# Substitutions in a nanobody against a DUF2188 protein

The target is a DUF2188 domain-containing protein from Stenotrophomonas.

Target sequence: MVITVQCKARHWSVLHPQSPDVARYARGAEAFDAAAALALEHHRRTGQRSTVRVEALGNSVEALHVGG

Starting nanobody, numbered sequentially along its chain: QVQLQESGGGLVQPGGSLRLSCAASGFPFSKYYMYWVRQAPEKGLEWVSTISDSGGSEYYKDSVKGRFTVSRDNAKNTLYLQMNSLKPEDAAQYYCARLDLDGGEAFYRGQGTQVTVSS

Co-folded model of the target and the binder:
């Protein structure tokens, strides 16, 4: 599962592939911490690989990857 | 200009320890999450650990938990990775990287430092 943290128009969003809701945050650190908690919980509950991808300025990095 | 310089790599036997350092300049280090990635020959980049701006949160790849400790000294603009109980699978080029959570670029990293674990 890949959870994406992205910044658009100075708003930070957490995109969960299994949820239609987009959680929004004022600060990137808050978005990252929320995404990390989701990835860790998914891995703990299911044993599946979970990744936090951070997207900014058209680039992306994996800044957390558990279960793999 | 953002600059990151890794050091502290070397040759070590299985079970040994190394402490990597990452000297940061050209940006307000204490305001950024930082992370470590590594790359073994003929493999892609592999995430190792992430640390929050204050150092209050630490995240680790499963296979290094309990063996590696990420830390930072914001007064010295330095990121650290203490690696204990090293295994042959830990041998790689290690890079520190800045995680941009304020809208900038998210892929600044240093030139790396080599960790070699001989069997």
């Amino acid at each position: 599962m890949v959870i994406t943290v992205q910044c658009k128009a100075r708003h930070w969003s957490v995109l969960h592939p299994q949820s239609p809701d987009v959680a929004r945050y004022a600060r990137g650190a808050e978005a990252f911490d929320a995404a990390a908690a989701l990835a860790l919980e998914h891995h703990r509950r299911t044993g599946q690989r979970s990744t936090v991808r951070v997207e900014a300025l058209g680039n992306s990095v994996e800044a957390l990857h558990v279960g793999g | 200009q953002v600059q990151l310089q890794e050091s502290g790599g070397g040759l070590v036997q299985p079970g040994g320890s190394l402490r990597l350092s990452c000297a940061a300049s050209g940006f307000p280090f204490s305001k950024y999450y930082m992370y470590w990635v590594r790359q073994a020959p003929e493999k892609g980049l592999e995430w190792v650990s992430t640390i929050s701006d204050s150092g209050g949160s630490e995240y680790y790849k499963d296979s290094v938990k309990g063996r590696f400790t990420v830390s930072r000294d914001n007064a010295k603009n330095t990121l650290y990775l203490q690696m204990n109980s090293l295994k042959p699978e830990d041998a790689a080029q290690y890079y520190c990287a800045r995680l941009d959570l304020d809208g900038g670029e998210a892929f600044y990293r240093g030139q790396g430092t080599q960790v070699t674990v001989s069997s």

All structures and binding effects here are computed, and only experiments could confirm them.

## Step 1: Y59I/L101F/E105I

Would you estimate that Y59I/L101F/E105I improves, impairs, or maintains binding?

Prediction: It likely impairs binding severely, and the starting design remains the incumbent.

The binder's Tyr59 lies against target Phe32, Ala36, Leu40 and Leu64, while its Leu101 meets target Trp12, Gly28, Phe32 and Val54. Binder Glu105 only grazes target Leu57. The variant has no reliable bound pose, perhaps because both hydrophobic contacts around target Phe32 are reshaped at once.

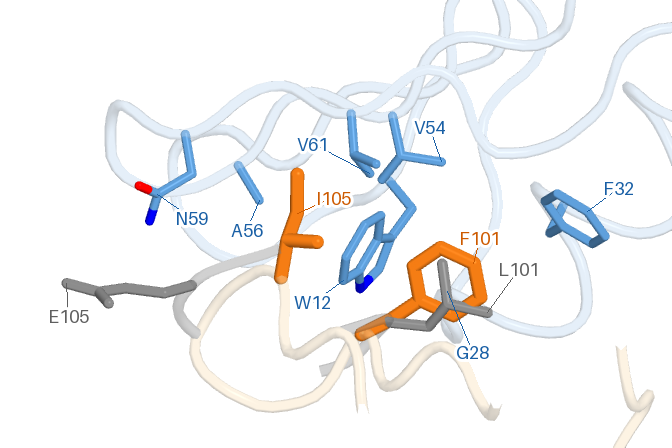
L101F and E105I near target Trp12, Phe32, Val54 and Asn59, with old side chains gray, new ones orange and target residues blue. In every panel, a dashed line is a polar contact in that particular model; the description keeps to bonds found in a majority of the models.

## Step 2: T50M/L101V

How would T50M/L101V change the binder's engagement with the target?

Prediction: It greatly weakens engagement.

Binder Thr50 touches target Phe32 and hydrogen-bonds to the backbone of target Ala63. Methionine lacks threonine's hydroxyl, and valine shortens the binder's reach at position 101. Either could explain why the variant cannot be placed with confidence.

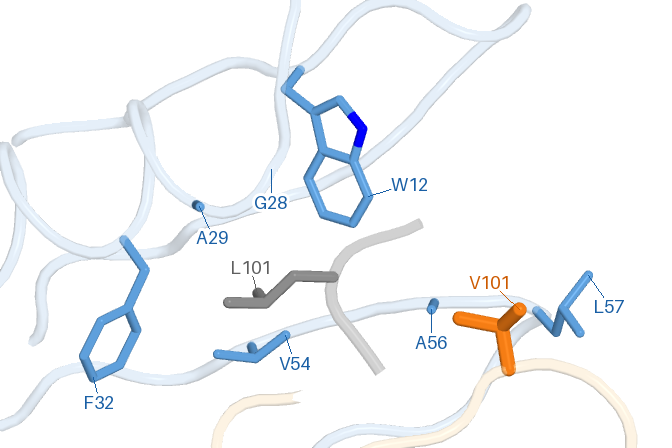
L101V, overlaid on the earlier pose, near target Trp12, Gly28, Phe32 and Val54.

## Step 3: P28T/D102H

How would you classify the effect of P28T/D102H on affinity: enhancing, neutral, or detrimental?

Prediction: Enhancing, and this variant becomes the incumbent.

Binder position 28 makes no lasting target contact as proline or threonine, and position 102 only brushes target Trp12 as aspartate or histidine. Binder Tyr35 even loses its contact with target Val61. The contacts do not explain the gain.

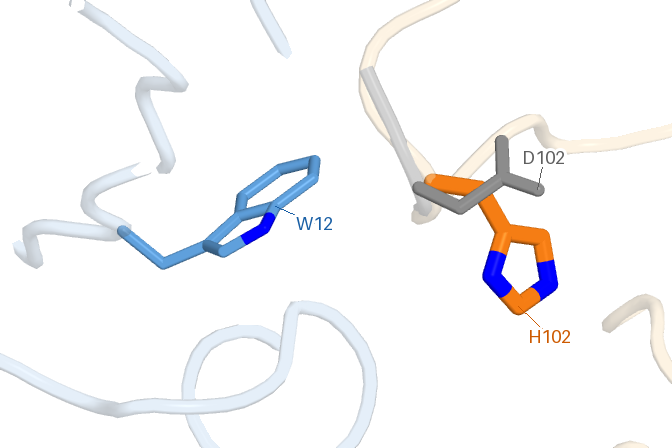
D102H beside target Trp12.

## Step 4: G103F/G104L/F107M

What is your verdict on G103F/G104L/F107M: a help, a hindrance, or neither for binding?

Prediction: A major hindrance.

In CDR3, the binder's third variable loop, Gly103 skims target Cys7, Trp12 and Leu57, Gly104 skims target Ala56 and Leu57, and Phe107 rests on target Val61. No convincing complex emerges after the change. Glycine permits backbone turns that other residues resist, so the loop may lose its shape, though removing the ring at 107 could also matter.

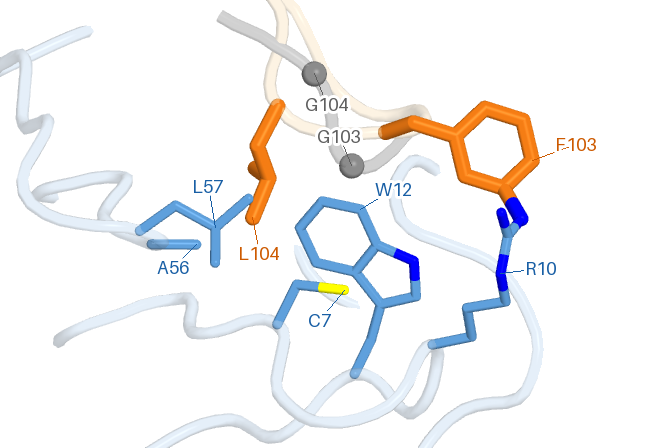
G103F and G104L near target Cys7, Trp12, Ala56 and Leu57.

## Step 5: Y59R/F107M

Does Y59R/F107M improve, impair, or maintain binding?

Prediction: It likely impairs binding badly.

The binder gives up aromatic rings that lie against the target's Phe32 helix and its strand residue Val61, and the pose becomes uncertain. Arginine's charge plausibly suits the nonpolar patch poorly, but its effect cannot be separated from methionine's.

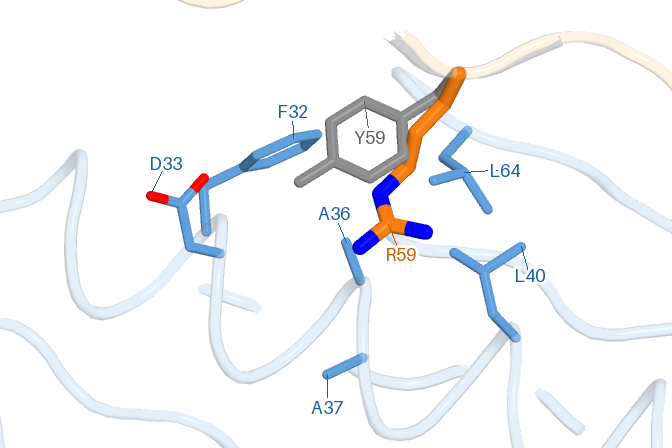
Y59R, overlaid on the earlier pose, near target Phe32, Ala36, Leu40 and Leu64.

## Step 6: T50W/Y59M/G103V

What would T50W/Y59M/G103V do to engagement with the target?

Prediction: It weakens engagement sharply.

Tryptophan puts a large ring where binder Thr50 bonds to the target backbone, methionine removes the flat face of binder Tyr59, and valine restricts CDR3. Crowding at position 50 is a reasonable guess, with no dependable pose to check it against.

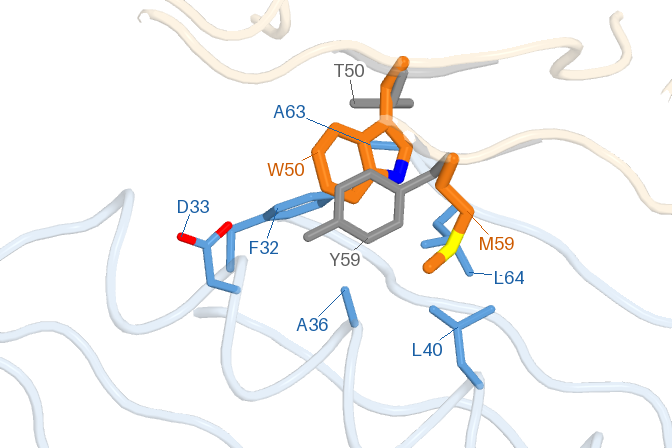
T50W and Y59M, overlaid on the earlier pose, near target Phe32, Ala36, Ala63 and Leu64.

## Step 7: Y33I/E105S

Is Y33I/E105S enhancing, neutral, or detrimental for affinity?

Prediction: Strongly detrimental.

Binder Tyr33 covers target Ala29 and Phe32 and hydrogen-bonds to target Asp33. In the incumbent, binder Glu105 also bonds to target Asn59. Isoleucine has neither ring nor hydroxyl, and serine may be too short to replace glutamate. The variant finds no clear placement.

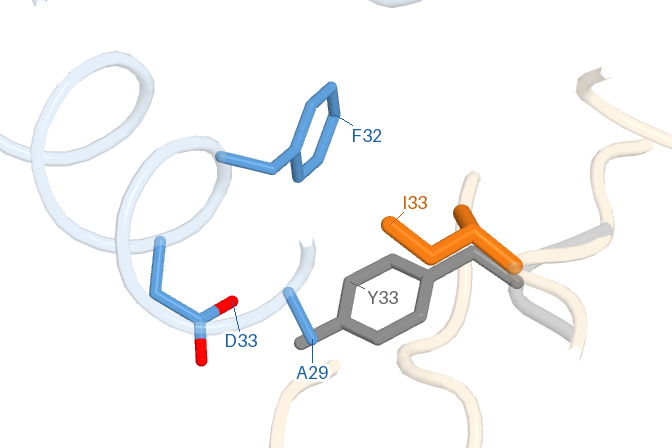
Y33I beside target Ala29, Phe32 and Asp33.

## Step 8: T50S/Y59L/L101R

Would you call T50S/Y59L/L101R a help, a hindrance, or neither?

Prediction: A serious hindrance.

Serine keeps the hydroxyl at binder position 50, but leucine removes the ring at 59, and arginine brings charge to where Leu101 meets target Phe32 and Val54. The resulting pose is unreliable, possibly because all three substitutions disturb the nonpolar cover over target Phe32.

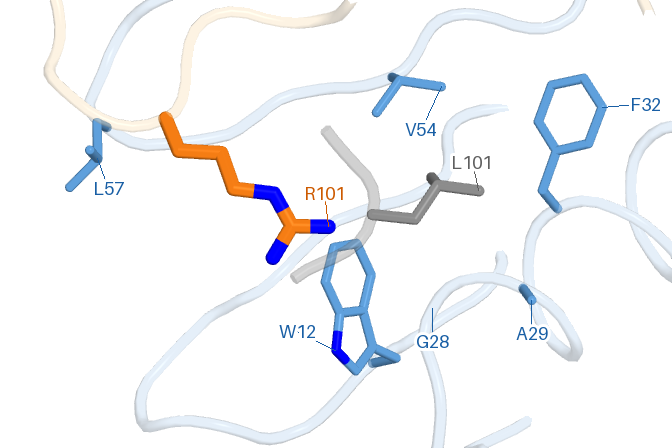
L101R, overlaid on the earlier pose, near target Trp12, Phe32 and Val54.

## Step 9: Y33K

Would you expect Y33K to improve, impair, or maintain binding?

Prediction: It likely impairs binding greatly.

Lysine could in principle pair with target Asp33, yet this substitution alone leaves no credible complex. The inference is that a complementary charge cannot replace the binder's tyrosine, which both bonds to that aspartate and lays a ring on target Ala29 and Phe32.

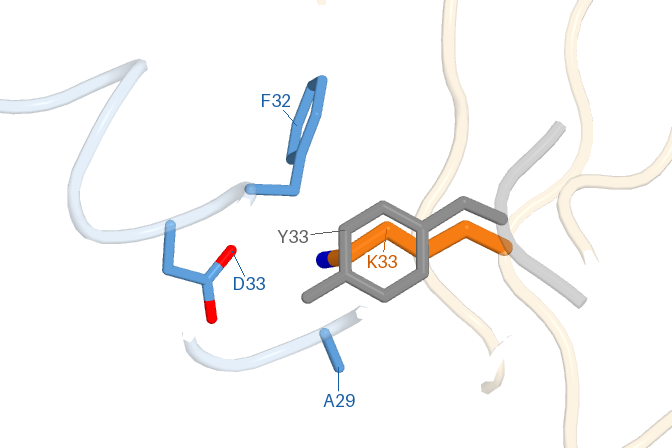
Y33K beside target Ala29, Phe32 and Asp33.

## Step 10: Y59W

How would Y59W change the binder's engagement?

Prediction: It strengthens engagement, and Y59W joins P28T/D102H in the incumbent.

Binder Trp59 keeps tyrosine's contacts with target Phe32, Ala36 and Leu64, though it loses target Leu40. The gain belongs to this substitution alone. The broader indole ring probably fits the hydrophobic surface between the target's helix and strand more closely.

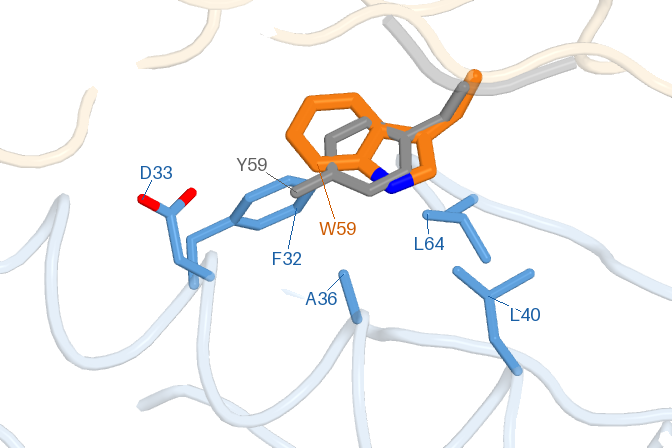
Y59W among target Phe32, Ala36, Leu40 and Leu64.

## Step 11: L101F/H102T/G104D

For interface affinity, is L101F/H102T/G104D enhancing, neutral, or detrimental?

Prediction: Detrimental, so the incumbent stays.

Binder Phe101 retains leucine's contacts with target Gly28, Phe32 and Val54 and adds target Trp12 and Ala29. Binder Thr102 touches the target only lightly, as histidine does, while Asp104 presses on target Leu57, which glycine merely skims. A carboxylate against a nonpolar side chain may be costly, or the ring may fit awkwardly. Wider contact need not mean better predicted binding.

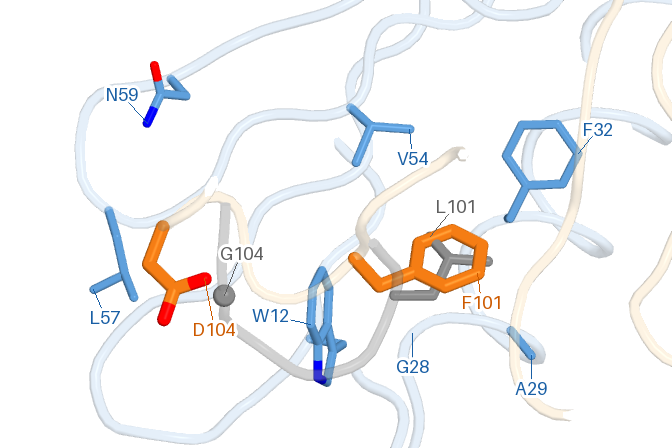
L101F and G104D near target Trp12, Phe32, Val54 and Leu57.

## Step 12: L99F/L101H

Could you give a verdict on L99F/L101H: a help, a hindrance, or neither?

Prediction: A large hindrance.

Binder Leu99 nestles against target Phe32, Val54 and Ala63, sharing the first two with binder Leu101. Phenylalanine adds bulk and histidine adds polarity, and either might disrupt this hydrophobic cluster. The new contacts are too uncertain to read.

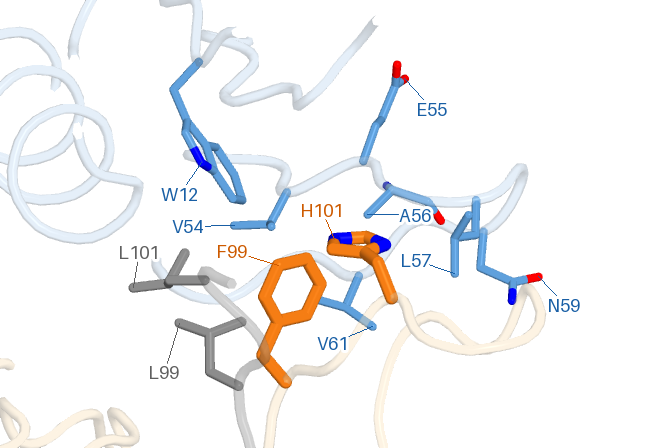
L99F and L101H, overlaid on the earlier pose, near target Trp12, Val54 and Val61.

## Step 13: L101Q/G103I/A106F

By your estimate, does L101Q/G103I/A106F improve, impair, or maintain binding?

Prediction: It likely impairs binding severely.

Glutamine makes binder position 101 polar, isoleucine replaces a flexible glycine, and phenylalanine adds bulk where binder Ala106 just reaches target Asn59. No trustworthy pose results. Losing leucine's fit against target Phe32 and Val54 is a plausible cause, though it is not isolated here.

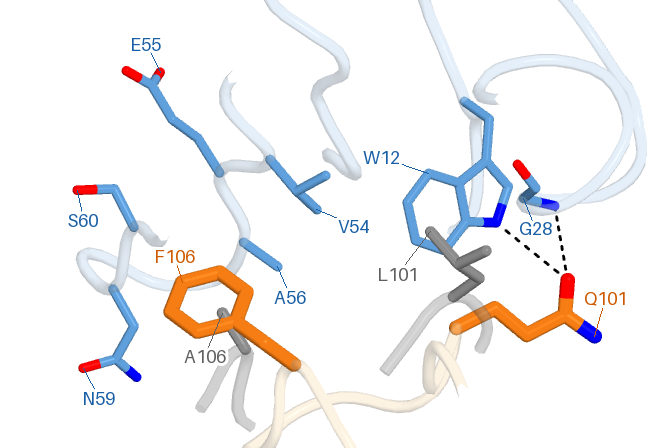
L101Q and A106F near target Trp12, Gly28, Val54 and Asn59.

## Step 14: S57R/W59Y/G104D

How would engagement respond to S57R/W59Y/G104D?

Prediction: It weakens greatly.

Unlike serine, binder Arg57 reaches target Asp33 and forms a salt bridge. Binder Tyr59 regains target Leu40 and hydrogen-bonds to the same aspartate, and the backbone of binder Ala106 bonds to target Asn59. Binder Asp104, like glycine, only grazes target Ala56 and Leu57. These contacts do not explain the loss, although giving up the binder's Trp59 probably contributes.

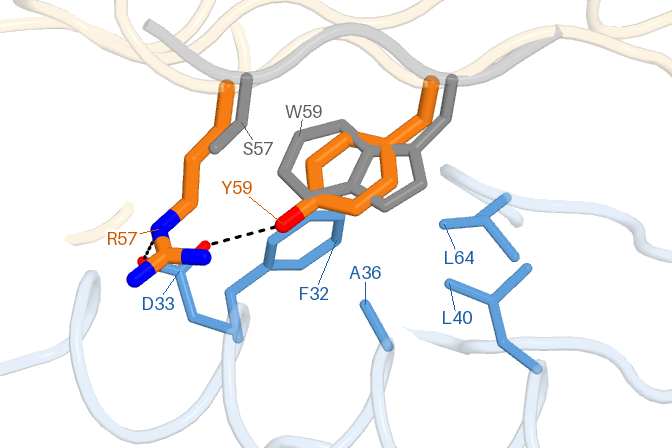
S57R and W59Y near target Phe32, Asp33, Ala36 and Leu40.

## Step 15: W59Y/G103P/G104N

Would you class W59Y/G103P/G104N as enhancing, neutral, or detrimental?

Prediction: Highly detrimental.

The variant has no well-defined position on the target. Earlier designs dock with tyrosine at binder position 59, so suspicion also falls on replacing the CDR3 glycines beside target Leu57. Proline in particular restricts the backbone and may redirect the loop.

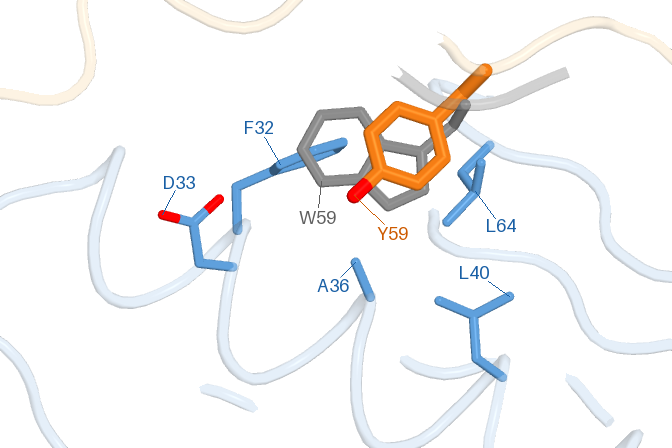
W59Y among target Phe32, Ala36, Leu40 and Leu64.

## Step 16: T50A/G104R

Is T50A/G104R a help, a hindrance, or neither for binding?

Prediction: A severe hindrance.

Alanine cannot reproduce the hydrogen bond from binder Thr50 to the backbone of target Ala63, and arginine puts a long, charged side chain near target Ala56 and Leu57. The modelled complex becomes doubtful, and either substitution could be responsible.

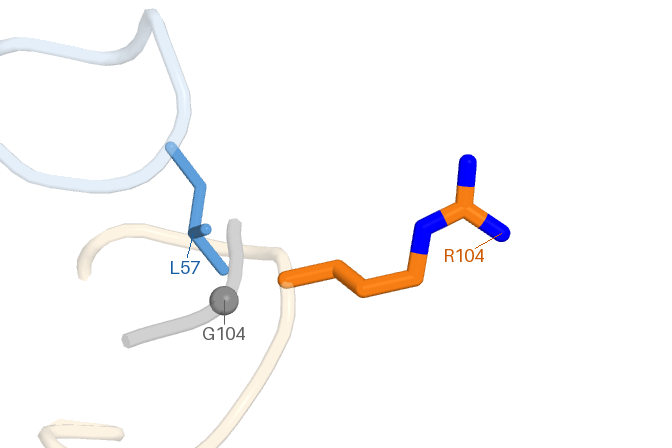
G104R beside target Leu57.

## Step 17: E58I/A106L/F107Y

Do you expect E58I/A106L/F107Y to improve, impair, or maintain binding?

Prediction: It likely improves binding, and all three substitutions enter the incumbent.

Where alanine hardly reaches target Asn59, binder Leu106 spreads across target Val54, Glu55, Ala56, Asn59, Ser60 and Val61. Binder Tyr107 keeps the ring on target Val61, adds contact with target Asn59 and hydrogen-bonds to the backbone of target Ser60. Binder position 58 makes no stable contact before or after. Better coverage of the target's strands probably explains the gain, though no single substitution can claim it.

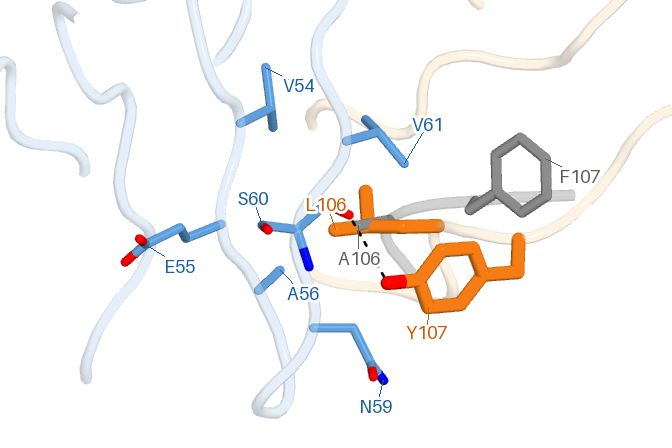
A106L and F107Y beside target Val54, Ala56, Asn59, Ser60 and Val61.

## Step 18: L101V

How would L101V alter engagement with the target?

Prediction: It weakens engagement sharply, and the incumbent stands.

Binder Val101 touches target Gly28 and Ala29 and makes a backbone-to-backbone hydrogen bond with that glycine, but loses leucine's contacts with target Phe32 and Val54. New contacts from binder Asp62 to target Gly67 and Gly68 do not compensate. Valine is hydrophobic too, but apparently too short for this site.

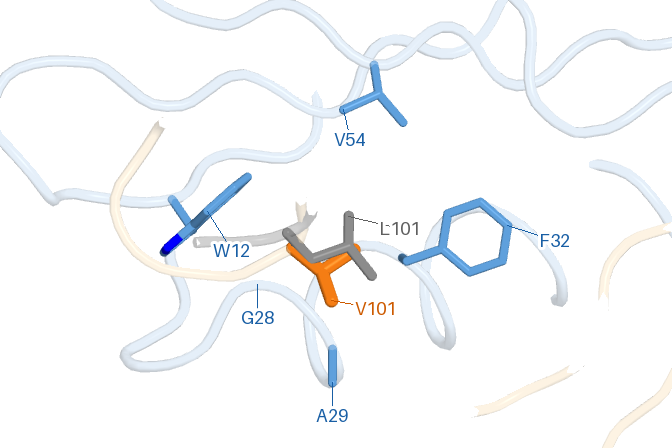
L101V near target Gly28, Ala29, Phe32 and Val54.

## The design with P28T/E58I/Y59W/D102H/A106L/F107Y

The best design overall combines steps 3, 10 and 17. It is predicted to bind far better than the starting nanobody, with a confidently modelled interface.

Final sequence: QVQLQESGGGLVQPGGSLRLSCAASGFTFSKYYMYWVRQAPEKGLEWVSTISDSGGSIWYKDSVKGRFTVSRDNAKNTLYLQMNSLKPEDAAQYYCARLDLHGGELYYRGQGTQVTVSS

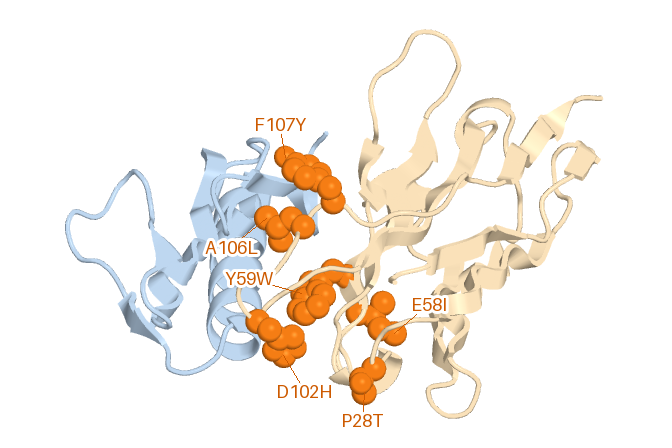
The whole final complex, with the target pale blue, the binder pale orange and side chains that differ from the start as orange spheres.

What, then, does this target want from a binder? The predictions favor a close hydrophobic fit around target Phe32, supplied by binder Tyr33, Thr50, Trp59, Leu99 and Leu101. Single substitutions support tyrosine over lysine at 33, tryptophan over tyrosine at 59, and leucine over valine at 101. The case for a small hydroxyl-bearing residue at 50 and leucine at 99 rests on contacts and combined substitutions.

Along the target's strands, the predictions favor leucine at binder position 106 together with tyrosine at 107, whose ring and hydroxyl allow both packing and hydrogen bonding. The binder's framework adds hydrogen bonds from Trp47 to the backbone of target Ala63, from Lys61 to the backbone of target Gly68, and from Asp62 to target His43, though no step varies these positions.

The predictions disfavor variants that remove the binder's aromatic rings at 33 or 59, replace its Leu101, or add side chains at its Gly103 and Gly104, although those glycines change only alongside other residues. An extra salt bridge or hydrogen bond does not appear to make up for a poorer fit around target Phe32.